Interviewer: The target is a DcrB-related protein from Serratia fonticola. What does its binding site look like?

Designer: It is a sheet face flanked by a helix and several loops. The structures and binding effects here are computed rather than measured, and reflect how a structure prediction model rates each interface.

Interviewer: The target sequence is: MYVINEGTLEMPENWQDETMNALIAQDNSGLNIVITRLTLPFATDREAFYQQTISQFRDNLKKYQENDYRVISLADEPAHLLDYRWQSPEGRIDQVAVMQIRGNQLITFTLSSSKGMSAGQKERMLAYILTFKPHAQDPITENQR

The starting minibinder is: SSEEERRIRENLLATQLALYLAGTPTKEGVKKYLEWLREEDVNRIYVLGDNGFVNVPIDLKKVDIDELAEVIIKIVEEARRRRQ

Modelled complex:
Amino acid sequence: MYVINEGTLEMPENWQDETMNALIAQDNSGLNIVITRLTLPFATDREAFYQQTISQFRDNLKKYQENDYRVISLADEPAHLLDYRWQSPEGRIDQVAVMQIRGNQLITFTLSSSKGMSAGQKERMLAYILTFKPHAQDPITENQR
Amino acid sequence: SSEEERRIRENLLATQLALYLAGTPTKEGVKKYLEWLREEDVNRIYVLGDNGFVNVPIDLKKVDIDELAEVIIKIVEEARRRRQ
Repeated sequence: MYVINEGTLEMPENWQDETMNALIAQDNSGLNIVITRLTLPFATDREAFYQQTISQFRDNLKKYQENDYRVISLADEPAHLLDYRWQSPEGRIDQVAVMQIRGNQLITFTLSSSKGMSAGQKERMLAYILTFKPHAQDPITENQR
Repeated sequence: SSEEERRIRENLLATQLALYLAGTPTKEGVKKYLEWLREEDVNRIYVLGDNGFVNVPIDLKKVDIDELAEVIIKIVEEARRRRQ
């Protein structure tokens, strides 16, 4: 069962959801959260994939500076958190990425601000990300209507 | 690099334009991101629309970056106007 904002449909076999979601603050803070999905190759070593992904941040973001790296709990499973800043084409930017492999996809929640982020802002926004609850634990069926 | 590393890198870099578009983008800023992605040999962009981002495979070496930036900023502005 594939769920979108407007409802549900059956997902064709061997199709992958590559939806990206954006959550934009309405309060002029400049904060946003973007959610991305990246499909893993078949039979991929999950830990190796996490480390390969983390290395891309460190290797490819200009003047990358890592403030913190932690393994945290997200929906009762391990997730990898990177807190960092780098030199974007439009200036220095602060970001927090929370990454979790679920099934055959790496799901990444990226918190970003062009105006910098205080420790309090990061803590508050991470708390929202931590409310993530996978659909597989609480499905809604058409028979309940 | 391997095909897997290329996919991860492209997703990471293309996501940065998406994050910029979700903030307070300008045409000039979009142009800078597109020039950066072209230099990095990234062959996709994510453009913010009404219902989230649209994945656009694109060869940035074969497009007019200024015209593309204009189109992207108009799409973002229209999407935000509709959400008012």

How do they meet?

Designer: The binder's first helix lies against the target's helix and sheet. Its second helix meets the target loop around Pro89, and its strands cover target Met20.

Interviewer: Is Y46W+G52I+N55H a neutral change for binding?

Designer: No, it's predicted to be detrimental. On the binder's first strand, Trp46 keeps the tyrosine's contact with target Met20 and adds Glu18, while Ile52 and His55 contribute little. Binder Phe53 loses target Ala22 and Val34, which may outweigh new packing by binder Ala18 and Leu48.

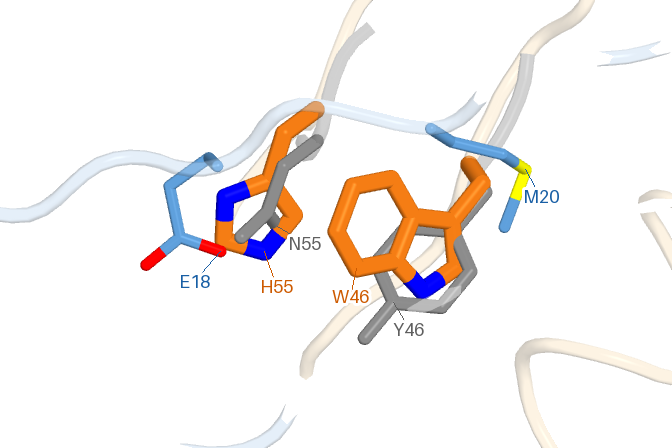
Y46W and N55H beside target Glu18 and Met20, with old side chains gray, new ones orange and target residues blue. Throughout, dashed lines are the polar contacts of just the one model drawn; only those that persist from model to model count as bonds in the text.

Interviewer: Is T15K+K32G+Y33F likely to reinforce the interaction?

Designer: No, it's expected to undermine it. Binder Lys15 gains packing against target Thr36, but in the second helix Gly32 gives up the salt bridge to target Glu90, and Phe33 lacks the hydrogen bond to Ser88. Losing those polar links is a plausible cause.

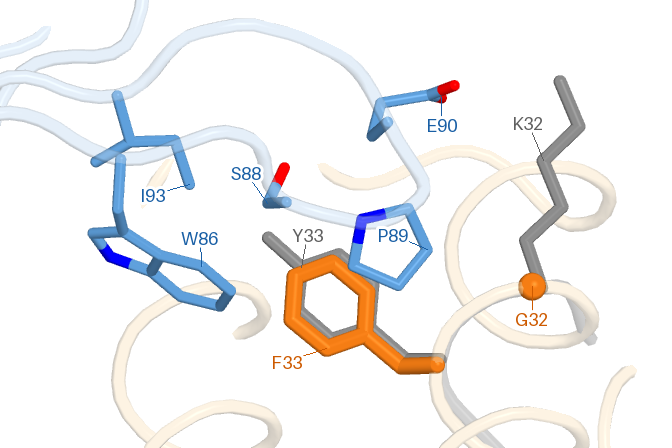
Y33F and K32G near target Trp86, Ser88, Pro89 and Glu90.

Interviewer: Does V30I improve binding, or is it a liability?

Designer: Neither; it's predicted to be neutral. This second-helix position makes no lasting target contact with either side chain. The starting design remains the incumbent, the best so far.

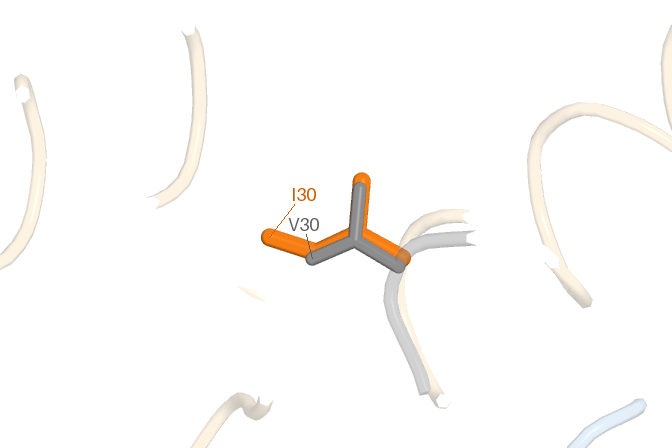
V30I, with no target residue close enough to draw.

Interviewer: Would the E4L variant bind better or worse than the incumbent?

Designer: About the same, in the model. Near the start of the first helix, leucine rests against target Pro41 and Phe49 as glutamate does, but loses Gln52. The mutation isn't kept.

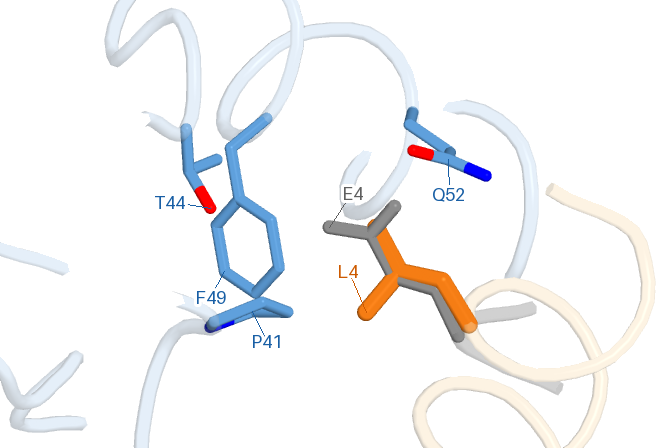
E4L near target Pro41, Phe49 and Gln52.

Interviewer: Does E4L+L12Q+K32R retain, exceed or fall short of the incumbent's binding?

Designer: Its predicted binding falls short. Binder Gln12 hydrogen-bonds to target Asn60 and the Thr53 backbone but loses leucine's contact with Leu61, and binder Arg9 loses its own bond to Asn60. Arg32 keeps the salt bridge to target Glu90, and E4L alone looks neutral, so suspicion falls on the polar residue at 12.

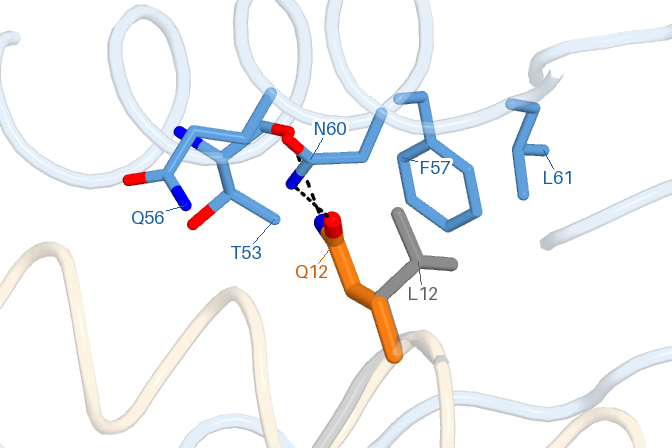
L12Q among target Thr53, Gln56, Phe57, Asn60 and Leu61.

Interviewer: Is L12K a neutral mutation?

Designer: No, it's predicted to be severely detrimental. In the first helix, Leu12 nestles against target Gln56, Phe57 and Leu61. Lysine keeps only Phe57 of those, though it finds a hydrogen bond to Thr108. That probably cannot repay the cost of placing a charge in hydrophobic surroundings.

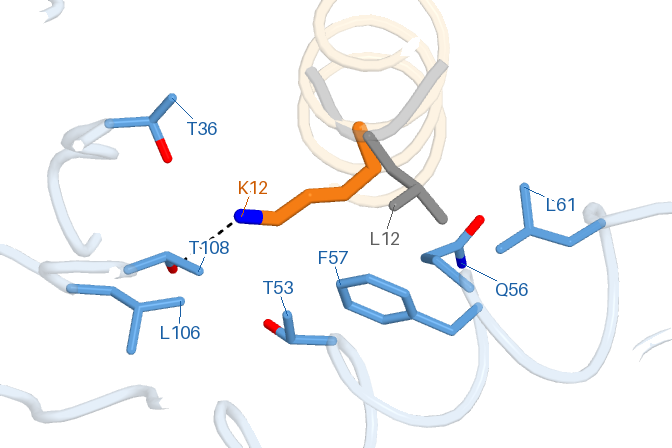
L12K among target Gln56, Phe57, Leu61 and Thr108.

Interviewer: Is the interaction likely to be reinforced by E4L+I8M+N11F?

Designer: Yes, the prediction has it reinforced, and this variant becomes the incumbent. Where binder Asn11 meets only target Leu38, Phe11 spreads over Met20, Thr36 and Leu38. Met8 keeps isoleucine's contacts with the target helix but releases Leu38, and Leu4 stays on Pro41 and Phe49. Binder Arg7 loses a hydrogen bond to the target Thr39 backbone. Broader nonpolar coverage may explain the gain, though no single mutation can take the credit.

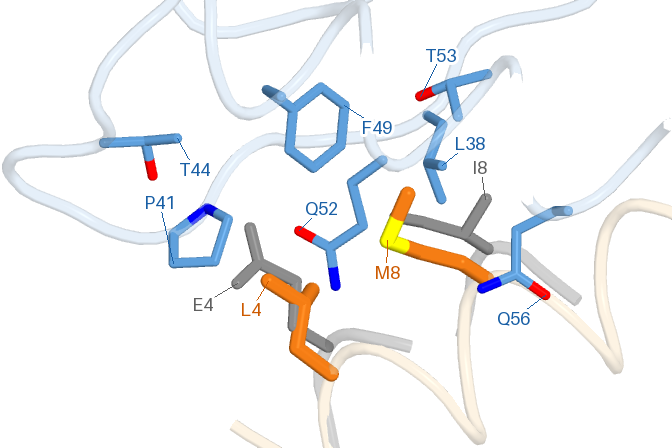
I8M and E4L near target Leu38, Pro41, Phe49, Gln52, Thr53 and Gln56.

Interviewer: Is Y33L an improvement or a liability?

Designer: A predicted liability. Binder Tyr33 hydrogen-bonds to target Ser88 and lies against Pro89 and Glu90, whereas leucine reaches only Pro89. That loop seems to suit a long ring with a polar tip.

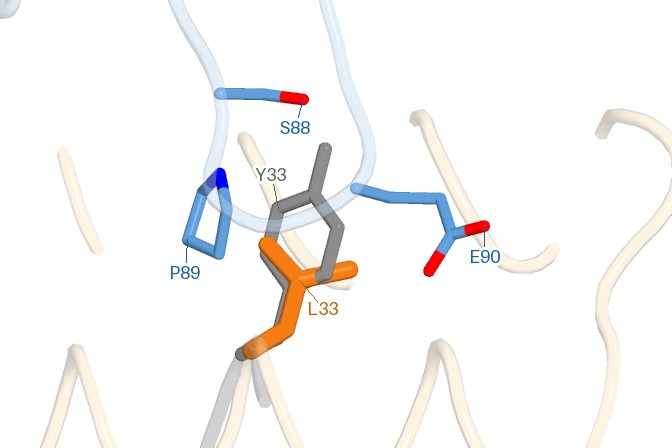
Y33L beside target Ser88, Pro89 and Glu90.

Interviewer: Would L19N+T24I bind better or worse than the incumbent?

Designer: Better, by the prediction, so both mutations carry forward. In the first helix, Leu19 offers only packing, against target Val34 and Thr110. Asn19 sits against Val34 and Ser112 and hydrogen-bonds to target Asn32 through both side chain and backbone. In the binder's following loop, Thr24 just grazes the target, while isoleucine settles against target Asn28 and Gly30. Either change could be responsible.

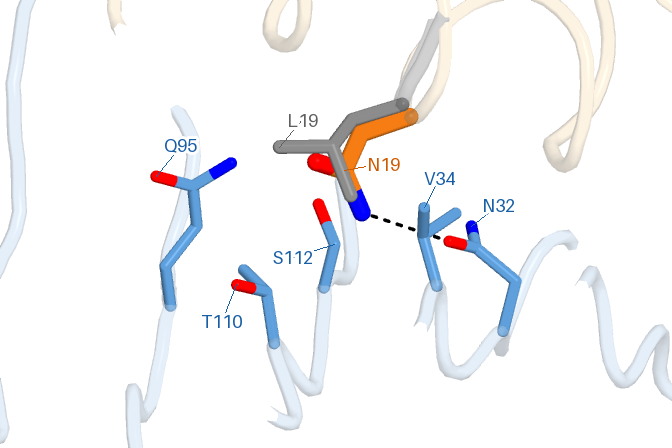
L19N among target Asn32, Val34, Thr110 and Ser112.

Interviewer: Does L4E+A22L+R80Q match the incumbent's binding, exceed it or fall short?

Designer: It falls far short in the model. Binder Glu4 loses target Phe49, and Gln80 loses arginine's faint contact with target Ile24. Leu22 keeps alanine's partners, target Ile24 and Asn32, but binder Ile24 leaves target Gly30 and binder Phe53 leaves Val34. Extra bulk at 22 may be displacing its neighbours.

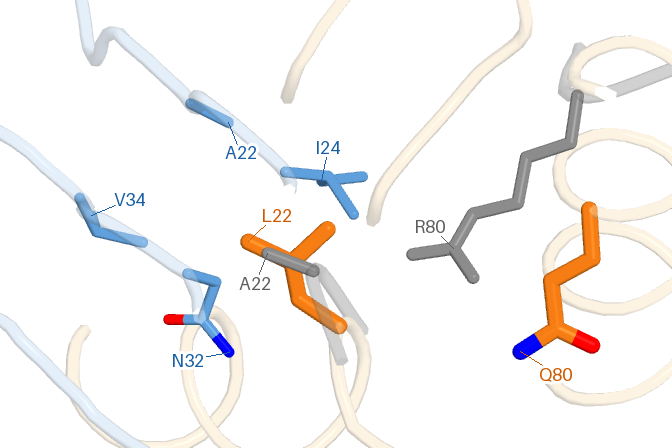
A22L and R80Q near target Ala22, Ile24, Asn32 and Val34.

Interviewer: Is A22L by itself neutral for binding?

Designer: No, the computed loss is large. At the end of the first helix, leucine adds a contact with target Ala22, yet binder Asn19 loses its packing against Val34 and Ser112, and binder Ile24 again leaves Gly30. I infer that alanine fits a tight space that leucine wedges open.

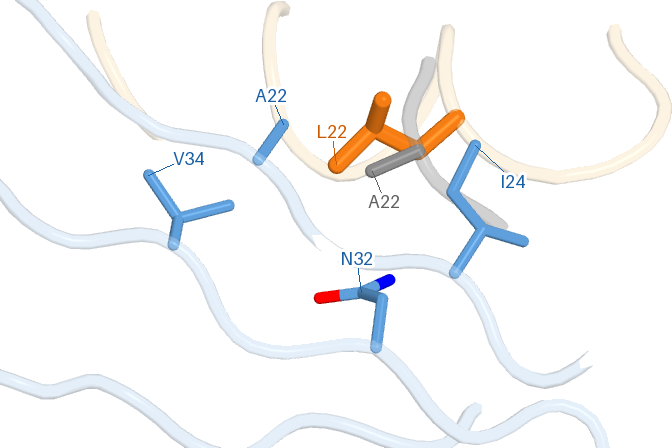
A22L among target Ala22, Ile24, Asn32 and Val34.

Interviewer: Is R9M likely to strengthen the interaction?

Designer: No, it's expected to leave it as is, so the incumbent stays. Methionine at this first-helix position still touches target Asn60 without arginine's hydrogen bond, which suggests that bond is dispensable.

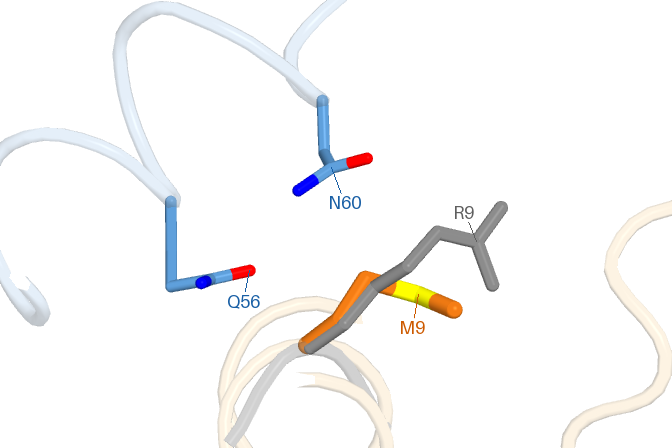
R9M beside target Gln56 and Asn60.

Interviewer: Does K32P+Y46I help binding or hurt it?

Designer: It's predicted to hurt. Binder Ile46 still covers target Met20, but Pro32 forfeits the Glu90 salt bridge, and binder Asn19 loses its hydrogen bonds to target Asn32. Proline lacks a backbone amide hydrogen, so it may also distort the second helix.

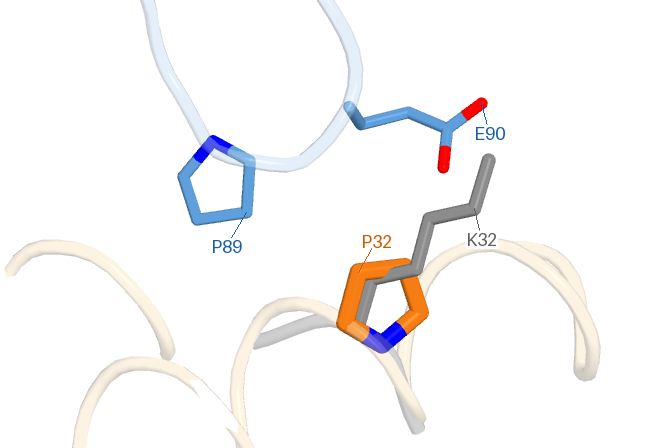
K32P beside target Pro89 and Glu90.

Interviewer: Would the L4G+A22K+Y33R variant bind better or worse?

Designer: Far worse, according to the model. It finds no reliable placement for the binder, so there are no new contacts to interpret. The original residues meet target Pro41, Asn32 and Ser88 respectively, and disturbing such separate patches together may be too much.

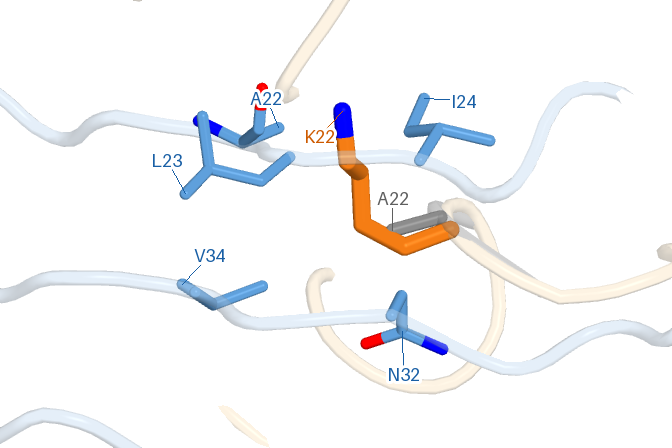
A22K, laid onto the earlier design's pose, near target Ala22, Ile24, Asn32 and Val34.

Interviewer: Does R80K retain, exceed or fall short of the incumbent's binding?

Designer: It exceeds it in the prediction and becomes the incumbent. From the third helix, arginine and lysine alike merely brush target Ile24. Binder Phe53 gains packing against target Asn21, but the contacts don't clearly explain the improvement.

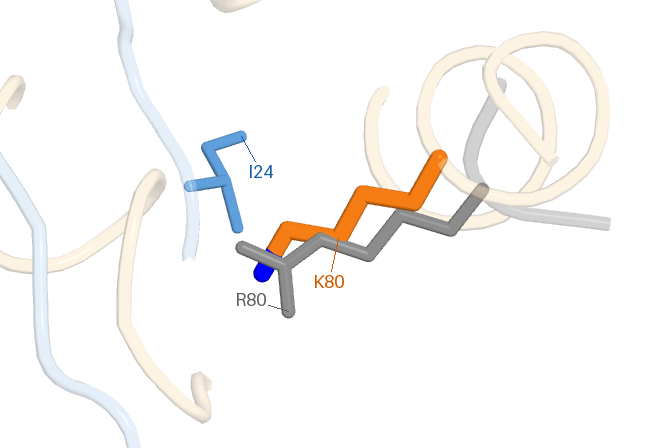
R80K near target Ile24.

Interviewer: Is G23Y+G29Y+N55R neutral as far as binding goes?

Designer: No, it's predicted to be strongly detrimental. All three positions go from little or no contact to real contact: Tyr23 with target Gly30 and Ser114, Tyr29 with Glu90, and Arg55 with Glu18. However, binder Gln16 loses target Leu61, and Asn19 loses Ser112 and its side-chain bond to Asn32. Rings in place of glycines may shift the first helix out of position.

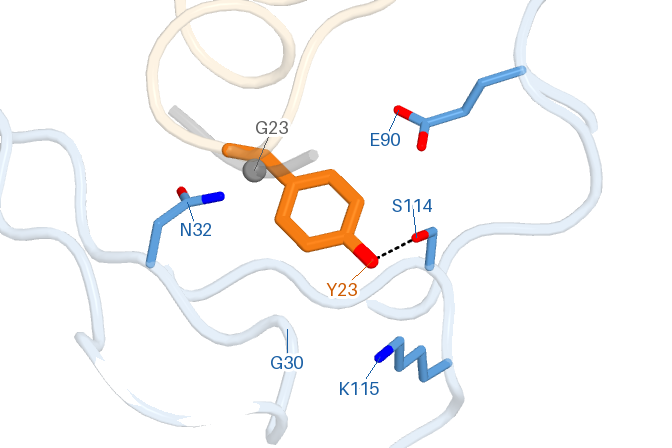
G23Y near target Gly30, Asn32 and Ser114.

Interviewer: Would L4F reinforce the interaction?

Designer: No, modelled binding is about unchanged. In the incumbent, Leu4 touches only target Pro41. Phenylalanine also reaches Phe49, to no apparent benefit, so leucine stays.

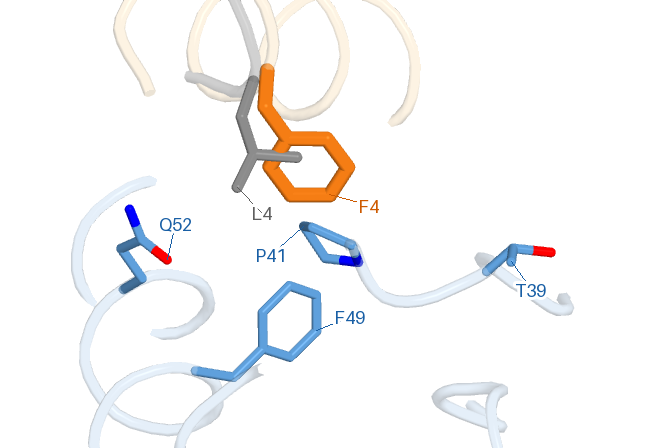
L4F near target Pro41, Phe49 and Gln52.

Interviewer: Does G29K+W36L improve binding, or is it a liability?

Designer: It's a major liability in the prediction. In the second helix, Lys29 gains a hydrogen bond to the target Glu90 backbone, but Leu36 loses tryptophan's contact with Trp86 and keeps only Pro89. Binder Asn19 also loses its bonds to target Asn32. The missing aromatic packing may matter, though neither mutation is seen alone.

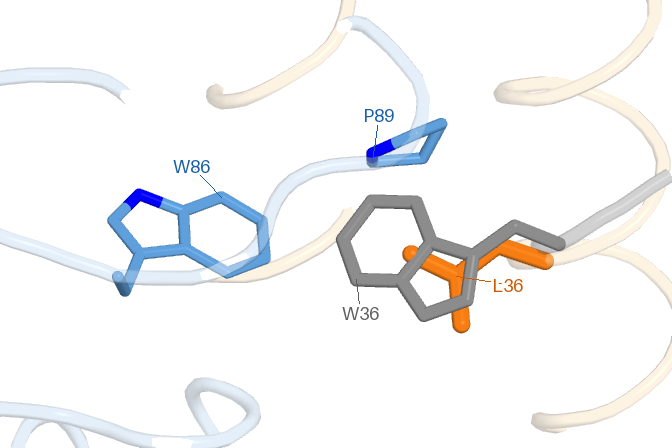
W36L beside target Trp86 and Pro89.

Interviewer: Would F11L+K32R bind better or worse than the incumbent?

Designer: Neither; predicted binding is about the same, and the variant isn't adopted. Binder Leu11 covers target Thr36 and Leu38, as Phe11 does in the incumbent. Arg32 lets go of target Pro89 but preserves the Glu90 salt bridge. Both seem to conserve the useful chemistry.

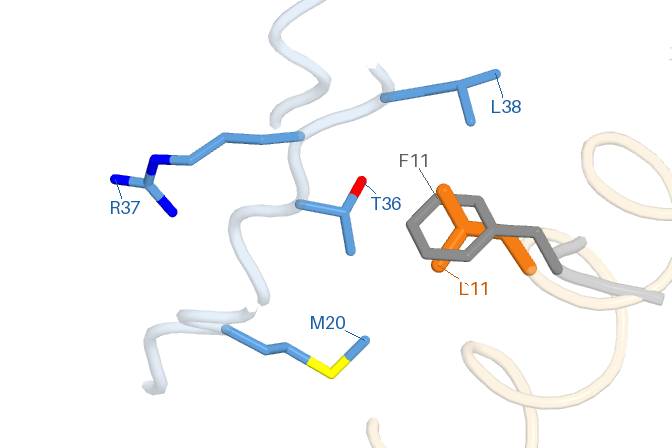
F11L near target Met20, Thr36 and Leu38.

Interviewer: Which design comes out best overall?

Designer: The one carrying E4L+I8M+N11F+L19N+T24I+R80K. It is predicted to bind far better than the start, with a confidently modelled interface.

Its sequence is: SSELERRMREFLLATQLANYLAGIPTKEGVKKYLEWLREEDVNRIYVLGDNGFVNVPIDLKKVDIDELAEVIIKIVEEAKRRRQ

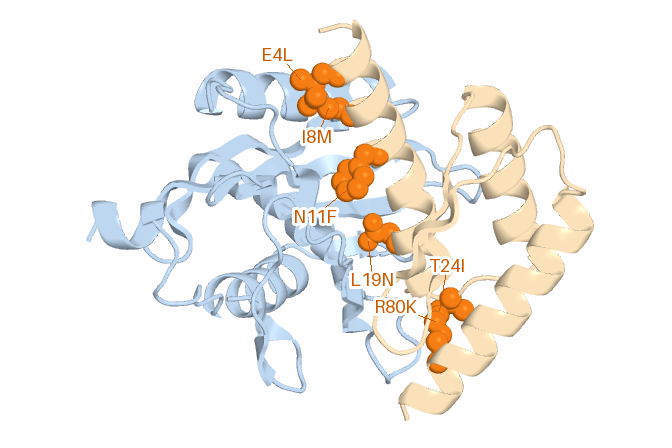
The final complex, with the target pale blue, the binder pale orange and side chains that differ from the start as orange spheres.

Interviewer: What does this target want from a binder?

Designer: The predictions favor a hydrophobic face on the first helix. The clearest case is Leu12 against target Phe57 and Leu61. Met8 and Phe11 extend that face, though their benefit appears only in combination, and leucine also seems to serve at 11. Farther along, the face turns polar: Gln16, which is never varied, hydrogen-bonds to target Gln95, and Asn19, favored together with binder Ile24, bonds to target Asn32. Binder position 22 does best as a small alanine.

On the second helix, the predictions favor Tyr33 against target Ser88 and Pro89. Combined mutations also point to a positive residue at 32 for target Glu90 and to tryptophan at 36 for Trp86. On the strands, binder Tyr46 and Phe53 cover target Met20. Binder positions 4, 9 and 30 tolerate the single mutations tried, and lysine is preferred at 80 for unclear reasons.

The predictions argue against a charge at binder position 12, bulk at 22 and leucine at 33 and, less certainly, against glycine or proline at 32 and rings at 23 and 29. They favor adding contacts only where the existing fit, especially around binder Asn19, survives.